# Variants of a minibinder against ketosteroid isomerase

The target was ketosteroid isomerase from Streptomyces: MTADPTADPTAGAPGTATDGTPVADTTRAVVQQFLAARMAGDTGRLTELFADEVDWLLAENPAVPWIRPRTTGAECAAQAEELAAHTVPEEARASVDAFLVDGTDAVLTGHVSGTVRATGKTFEGPFALRLTVENGRITRHHLYENSVSIAEACTP

The starting design was a 92-residue minibinder: SEVLAKLVMYKQMMEIYVFFLKQEDSDDPLLERLIKDAEEIVEKIEEAIENIYNNPPEGIKEGAKLVKALTEDGPEKKIIEEIEAYRNKFAQ

Here is the predicted structure of the unmutated complex.
Amino acid sequence: MTADPTADPTAGAPGTATDGTPVADTTRAVVQQFLAARMAGDTGRLTELFADEVDWLLAENPAVPWIRPRTTGAECAAQAEELAAHTVPEEARASVDAFLVDGTDAVLTGHVSGTVRATGKTFEGPFALRLTVENGRITRHHLYENSVSIAEACTP
Amino acid sequence: SEVLAKLVMYKQMMEIYVFFLKQEDSDDPLLERLIKDAEEIVEKIEEAIENIYNNPPEGIKEGAKLVKALTEDGPEKKIIEEIEAYRNKFAQ
């Protein structure tokens, strides 16, 4: 069986989608849309960007009211809104200093800081966020952050 | 104030857009223009935030005009839309 030279030669190749778009380009675009929606507080858009079921990982931190196990896209999107409700928006800061993409996976690193409304205390620290994008939606969200700083800020 | 909170939010969003645009390995003149425009928006927001701290009544009034330009109707919103369109071509 010989390959048809008129067929789309990029169809079915590793690292490309069925329409020929490199998988990494789709991953990059979805992650960028995710961050834009996250910064804008657009929970509806965040819910659309998450898959219905998400592999969610964030270390247990009982002192922190927005941290708990999550599994659905709606639950995952809601964490952004809950964090915003517990913090002072004028004092929120976030930056990204690295963005690495390999196929369907992306890793962001950067720094965050905020002020907890209930205590007036400030948290800050580096973060790393691993995302996986499948079928244009986020199926994995693994966040690694400074749990000690955040817990201390949430403690009177 | 609500004006200050929105300015802080938009500054961070624009800084992230600048970061992502600079990650592109491209000689595209459109990309170069969008980076410059985004950096200018960051500068305008920084000035607006400083004015709020230096002269709160007038600074808040002027900051609210910039928030409207970023969110509703203005050249800043058009630039944001162009940046988003440039980035979204790979998500379809």

All structures and binding outcomes here were computed, not measured.

1. With S1R+V8Q in place, the target was predicted to be engaged less well than by the reference, meaning the best design so far, here the starting one. Binder Ser1 had formed a backbone hydrogen bond with target Glu90, which Arg1 only grazed. In the binder's first helix, Gln8 rested against target Arg93 more fully than Val8 had, but this apparently did not compensate.

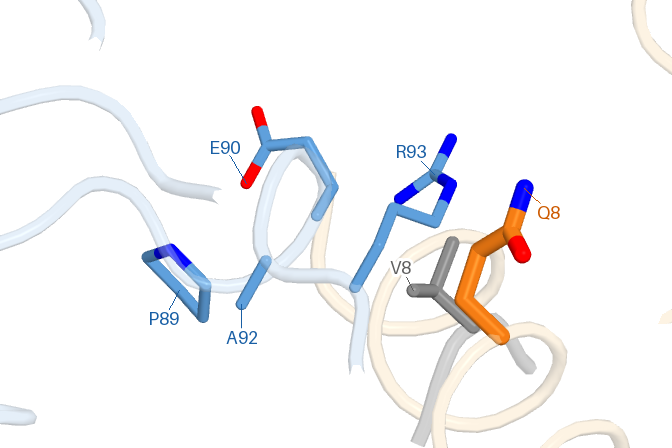
V8Q, with the old side chain in gray, the new one in orange, and target Pro89, Glu90, Ala92 and Arg93 in blue. Here and below, any dashes link polar atoms that lie close in one sampled model; the text counts only contacts that most of the models share.

2. The model suggested that A5Y+E24S left affinity for the target lower than before. Ala5, in the binder's first helix, had sat against target loop residues Pro89 and Glu90, while binder Glu24 had just reached target Arg28. The mutant could not be placed reliably. Tyrosine may have been too bulky for the alanine's site, although neither change was tested alone.

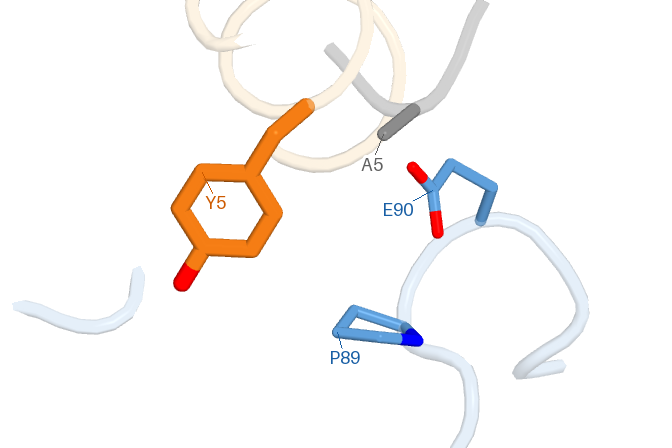
A5Y beside target Pro89 and Glu90.

3. With F20M+F90Y, the binder was expected to hold the target less avidly. Binder Phe20 had nestled among target Gln32, Leu35, Phe99 and Leu108, and Met20 lost the latter two, suggesting that a flexible chain filled this largely hydrophobic site less well than a ring. In the binder's tail, Phe90 had lain against target Asp25, whereas Tyr90 merely brushed target Ala29.

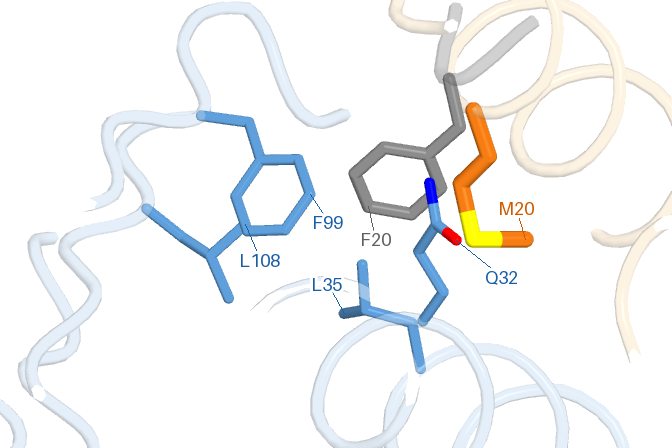
F20M among target Gln32, Leu35, Phe99 and Leu108.

4. The predicted effect of Q12N on binding was a large improvement, and this mutant became the reference. Gln12, in the binder's first helix, had hydrogen-bonded to the backbone of target Ala92 and Ala94 while leaning on Arg93. In this model Asn12 kept the Ala92 bond and the Arg93 contact. An amide shorter by one methylene may have fitted more easily beside the target strand, but the contacts alone did not explain the gain.

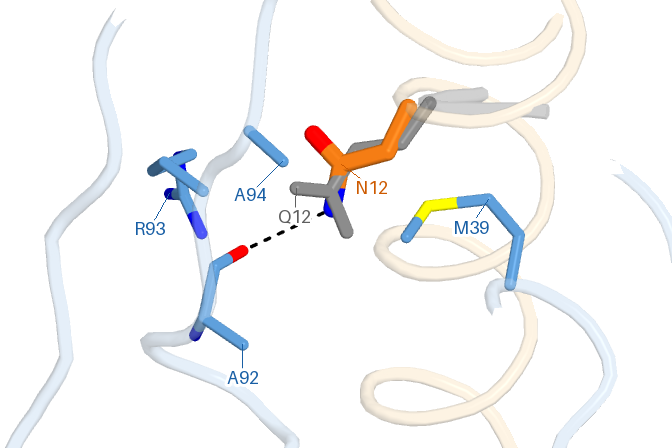
Q12N with target Met39, Ala92, Arg93 and Ala94.

5. With V8L+A91W in place, modelled engagement of the target was far worse than for the reference. Binder Val8 had rested on target Glu90, and Ala91 in the binder's tail had lightly touched target Ala29 and Gln33. Both changes added bulk, so crowding was plausible, but no dependable complex emerged to show it.

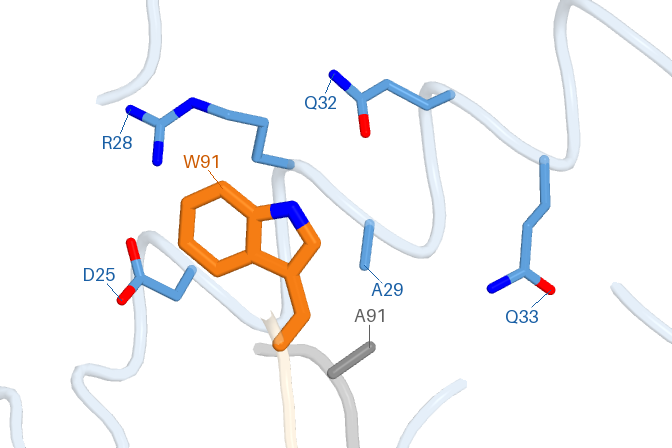
A91W near target Asp25, Arg28, Ala29, Gln32 and Gln33.

6. The model suggested that M9W left affinity much lower than before. Met9, in the binder's first helix, had spanned target Met39 and Ala40, whereas Trp9 met only Met39. Farther along, binder Phe20 lost contact with target Leu108, so the rigid indole may have shifted the seating of the whole helix.

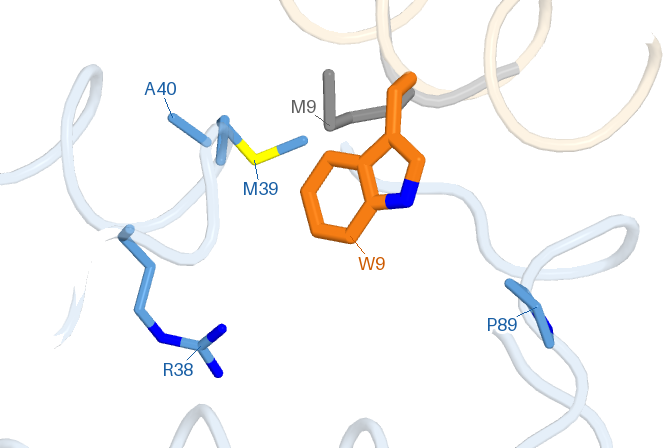
M9W with target Arg38, Met39, Ala40 and Pro89.

7. With V8I+N12Q, the binder was predicted to bind far less avidly. Binder Ile8 kept target Glu90 and added Arg93. The restored Gln12 reached target Met39 and bonded to the backbone of Ala94 instead of Ala92, while binder Phe20 again parted from target Leu108. Given mutant 4, the longer amide was the likelier cause, though Ile8 may have contributed.

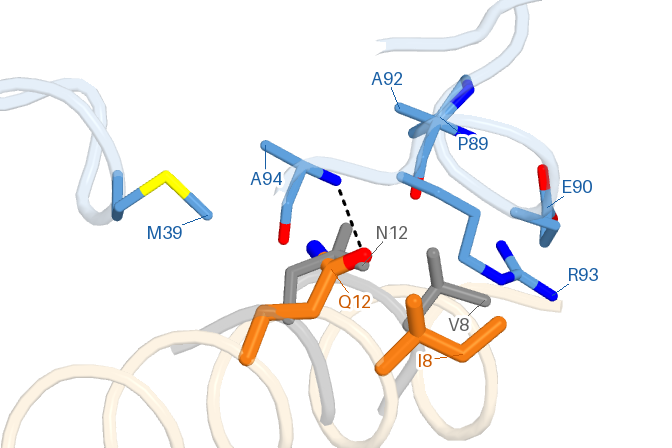
V8I+N12Q with target Met39, Glu90, Ala92, Arg93 and Ala94.

8. The computed effect of Q92K on binding, judged against the reference, was neutral, and the change was not kept. The binder's last residue, Gln92, had skimmed target Asp19 and Thr21, and Lys92 skimmed only Asp19. The added positive charge formed no salt bridge, perhaps because the chain end was too loosely held.

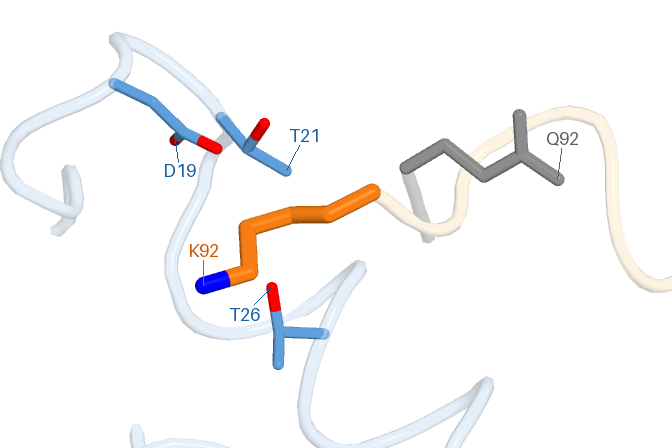
Q92K near target Asp19, Thr21 and Thr26.

9. With M9V+F20Q in place, the target was predicted to be engaged far more poorly, and the binding geometry became uncertain. Valine shortened the binder side chain that had reached target Met39 and Ala40. Glutamine put a polar amide where binder Phe20 had met target Leu35, Phe99 and Leu108. Either change could have cost hydrophobic contact.

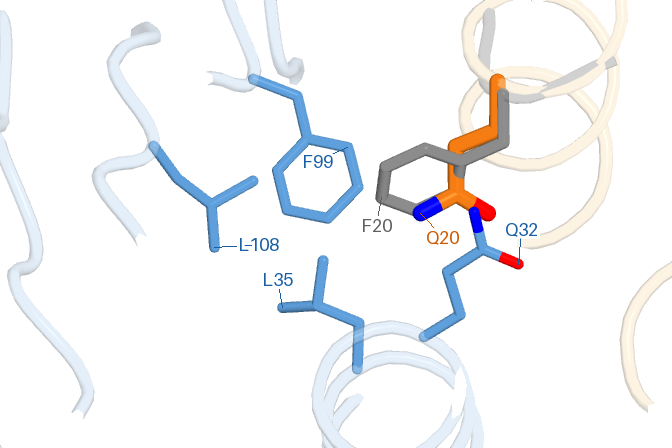
F20Q, laid onto the earlier design's pose, with target Gln32, Leu35, Phe99 and Leu108.

10. The model indicated that I16F+F19L left affinity far below that of the reference. In the binder's first helix, Ile16 had contacted target Met39 and Val96, and Phe19 had lain along the target strand from Val96 to Phe99. No trustworthy arrangement was found for the mutant. A ring at position 16 might have crowded the interface, or leucine might have covered too little of the strand.

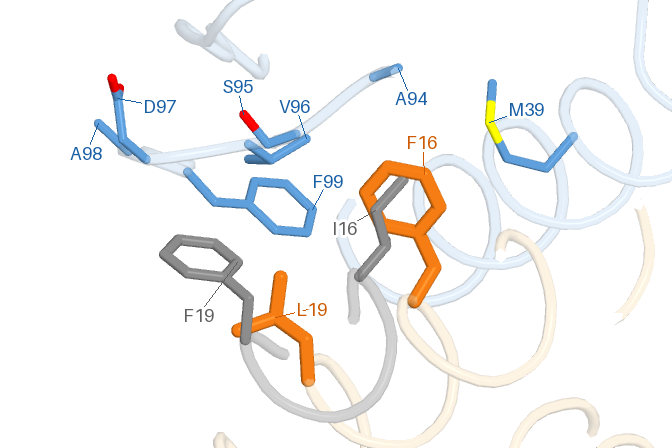
I16F+F19L with target Met39 and the stretch from Ala94 to Phe99.

11. With A5W+M13R, the binder was expected to bind much less avidly, and its position on the target was unresolved. As in mutant 2, a large aromatic replaced binder Ala5 beside target Pro89 and Glu90. Arginine also brought a charge to where Met13, in the same binder helix, had touched nonpolar target Met39. The two possible penalties could not be separated.

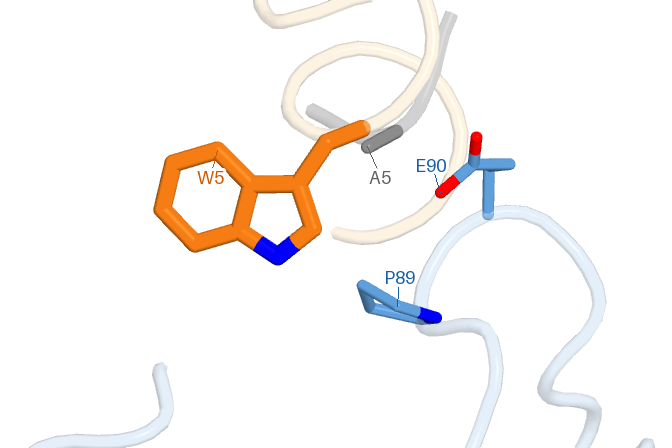
A5W beside target Pro89 and Glu90.

12. The predicted effect of A5H+F20Y on binding was a large reduction, with no reliable complex to inspect. Histidine again enlarged binder position 5 against target Pro89 and Glu90. Tyrosine kept the ring at binder position 20 but added a hydroxyl, which may have been costly to bury near target Leu35, Phe99 and Leu108.

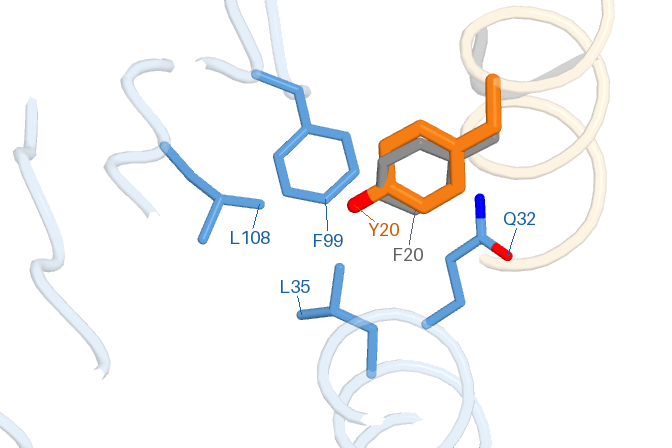
F20Y among target Gln32, Leu35, Phe99 and Leu108.

13. With S1Y+V8H in place, computed engagement of the target fell far short of the reference. Both original binder residues had met target Glu90, Ser1 through a backbone hydrogen bond and Val8 through packing. Larger rings may have disturbed the fit against this loop, but the mutant's placement was too uncertain to tell.

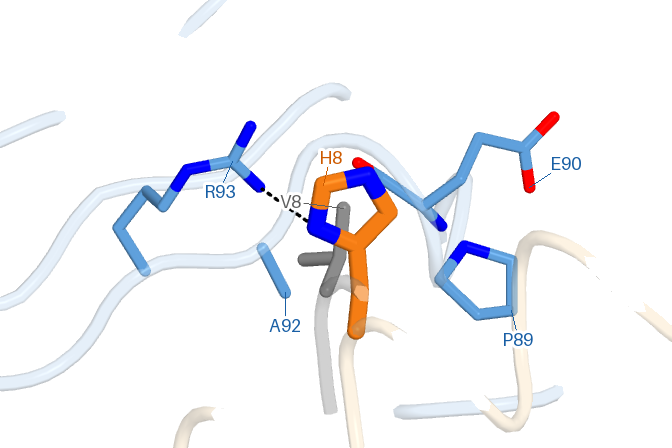
V8H with target Pro89, Glu90, Ala92 and Arg93.

14. The model suggested that Y17F left affinity about where it was, and the reference was unchanged. In the binder's first helix, Phe17 lay on target Ala36 just as Tyr17 had. The ring therefore seemed to supply the contact, with little help from the hydroxyl.

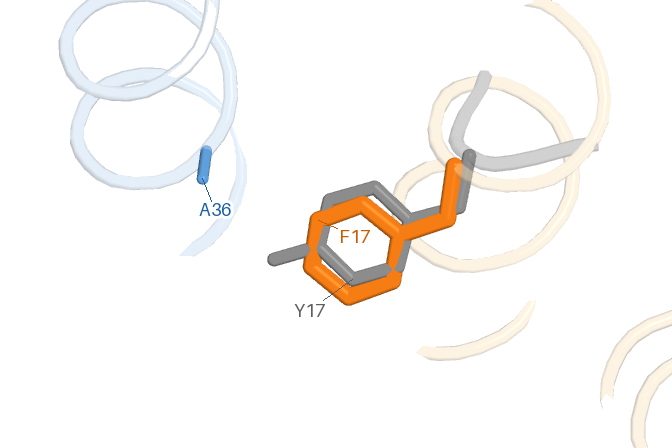
Y17F beside target Ala36.

15. With F90Y+A91V, the binder was predicted to bind much as before, and neither change was retained. In its tail, Tyr90 settled against target Asp25 and Val91 against target Ala29, where the old side chains had made only glancing contact. Closer packing here brought no evident benefit. The tolerance of Tyr90 also hinted that F20M had been the costlier change in mutant 3.

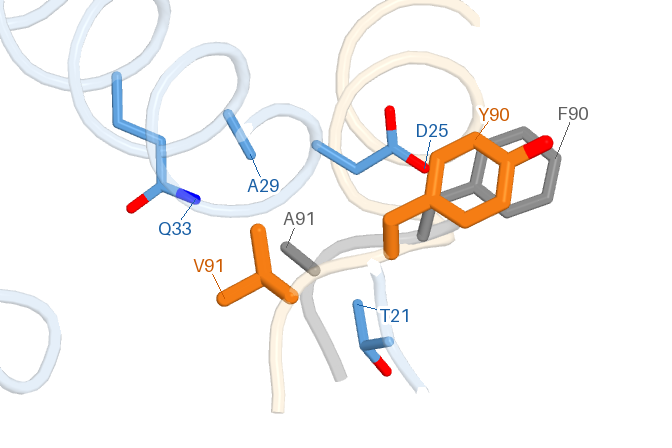
F90Y+A91V with target Thr21, Asp25, Ala29 and Gln33.

16. The modelled effect of M13I+Q23D on binding was an improvement, and both changes passed into the reference. Binder Met13 had contacted target Met39, and the branched Ile13 reached Ala40 as well. Near the end of the same helix, binder Gln23 had scarcely met target Phe99, whereas Asp23 formed a salt bridge with target Arg28. The wider nonpolar contact, the charge pair or both could have produced the gain.

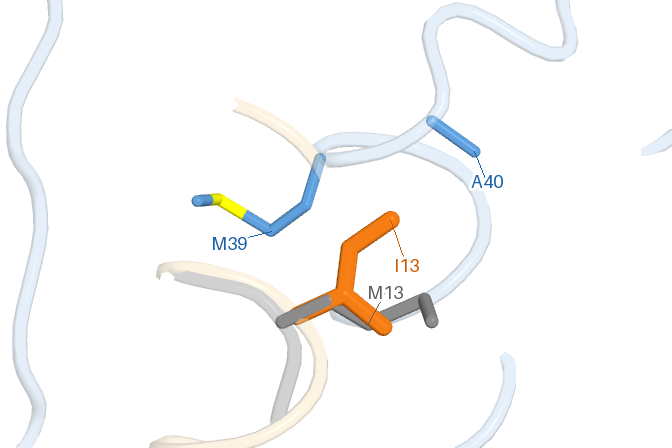
M13I beside target Met39 and Ala40.

17. With N12F+F90N in place, the target was predicted to be engaged far worse than by the new reference. There, binder Asn12 had hydrogen-bonded to the backbone of target Ala92 and Ala94. Phe12 touched target Met39 and Ala94, but its ring could not replace those bonds, and binder Ile16 lost its contact with Met39. In the binder's tail, Asn90 gave up a backbone hydrogen bond to target Thr26 and most of the contact with Asp25. Losses at either site may have mattered.

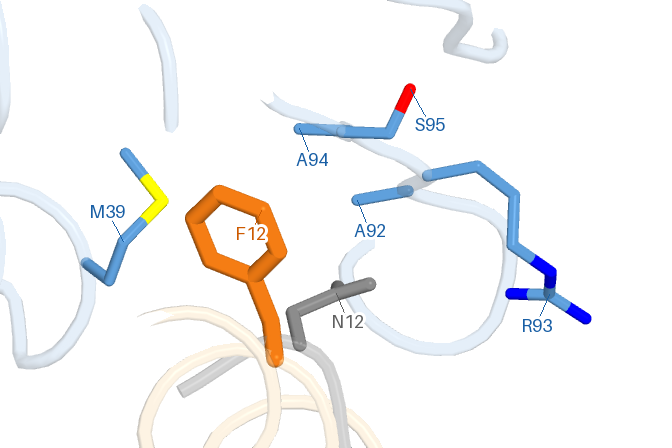
N12F with target Met39 and the stretch from Ala92 to Ser95.

18. The model suggested that I16M+R87L left affinity higher than before, and both changes were kept. Binder Met16 retained the contacts of Ile16 with target Leu35 and Met39 and added Ala36, perhaps because an unbranched chain could follow the target helix. In the binder's fourth helix, Leu87 gave up the arginine's side-chain hydrogen bonding but still lay against target Gln32, with a backbone hydrogen bond to it. Binder Phe90 and Ala91 gained contact with target Thr21 and Ala29, respectively, while binder Asn88 lost its hydrogen bond to target Gln33. Neither change could be credited alone.

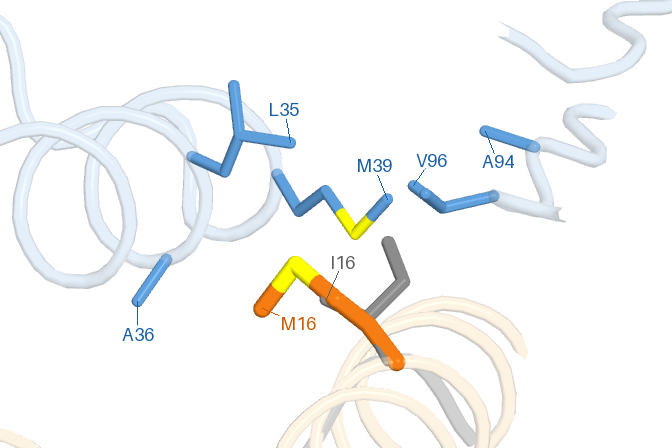
I16M with target Leu35, Ala36, Met39, Ala94 and Val96.

The best design overall was mutant 18, which carried Q12N+M13I+I16M+Q23D+R87L. Its interface was modelled with confidence, and its predicted binding was far better than that of the starting design.

Its sequence was: SEVLAKLVMYKNIMEMYVFFLKDEDSDDPLLERLIKDAEEIVEKIEEAIENIYNNPPEGIKEGAKLVKALTEDGPEKKIIEEIEAYLNKFAQ

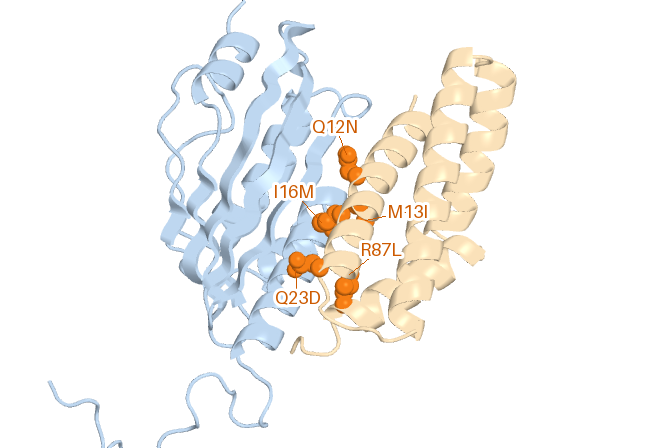
The final complex, with the target in pale blue, the binder in pale orange and side chains that differ from the start as orange spheres.

The predictions favored a binder whose first helix carried most of the interface. The clearest preference was for asparagine at binder position 12, a short amide bonding to the backbone of target Ala92 and Ala94. Nonpolar side chains of moderate size, binder Met9, Ile13 and Met16, suited the target helix from Leu35 to Ala40, and either tyrosine or phenylalanine served at position 17. Binder Phe19 covered the target strand from Val96 to Phe99, and binder Phe20 occupied the site lined by target Leu35, Phe99 and Leu108. Binder Asp23 opposite target Arg28 and binder Leu87 against target Gln32 were also favored, although each arrived with a second change.

The predictions argued against tryptophan at binder position 9 and glutamine at 12. With less certainty, because the changes came in pairs, they disfavored larger residues at positions 1, 5 and 8 beside the target's Glu90 loop, a ring at 12 or 16, arginine at 13, and replacement of Phe19 or Phe20. Changes confined to the binder's last three residues made little predicted difference.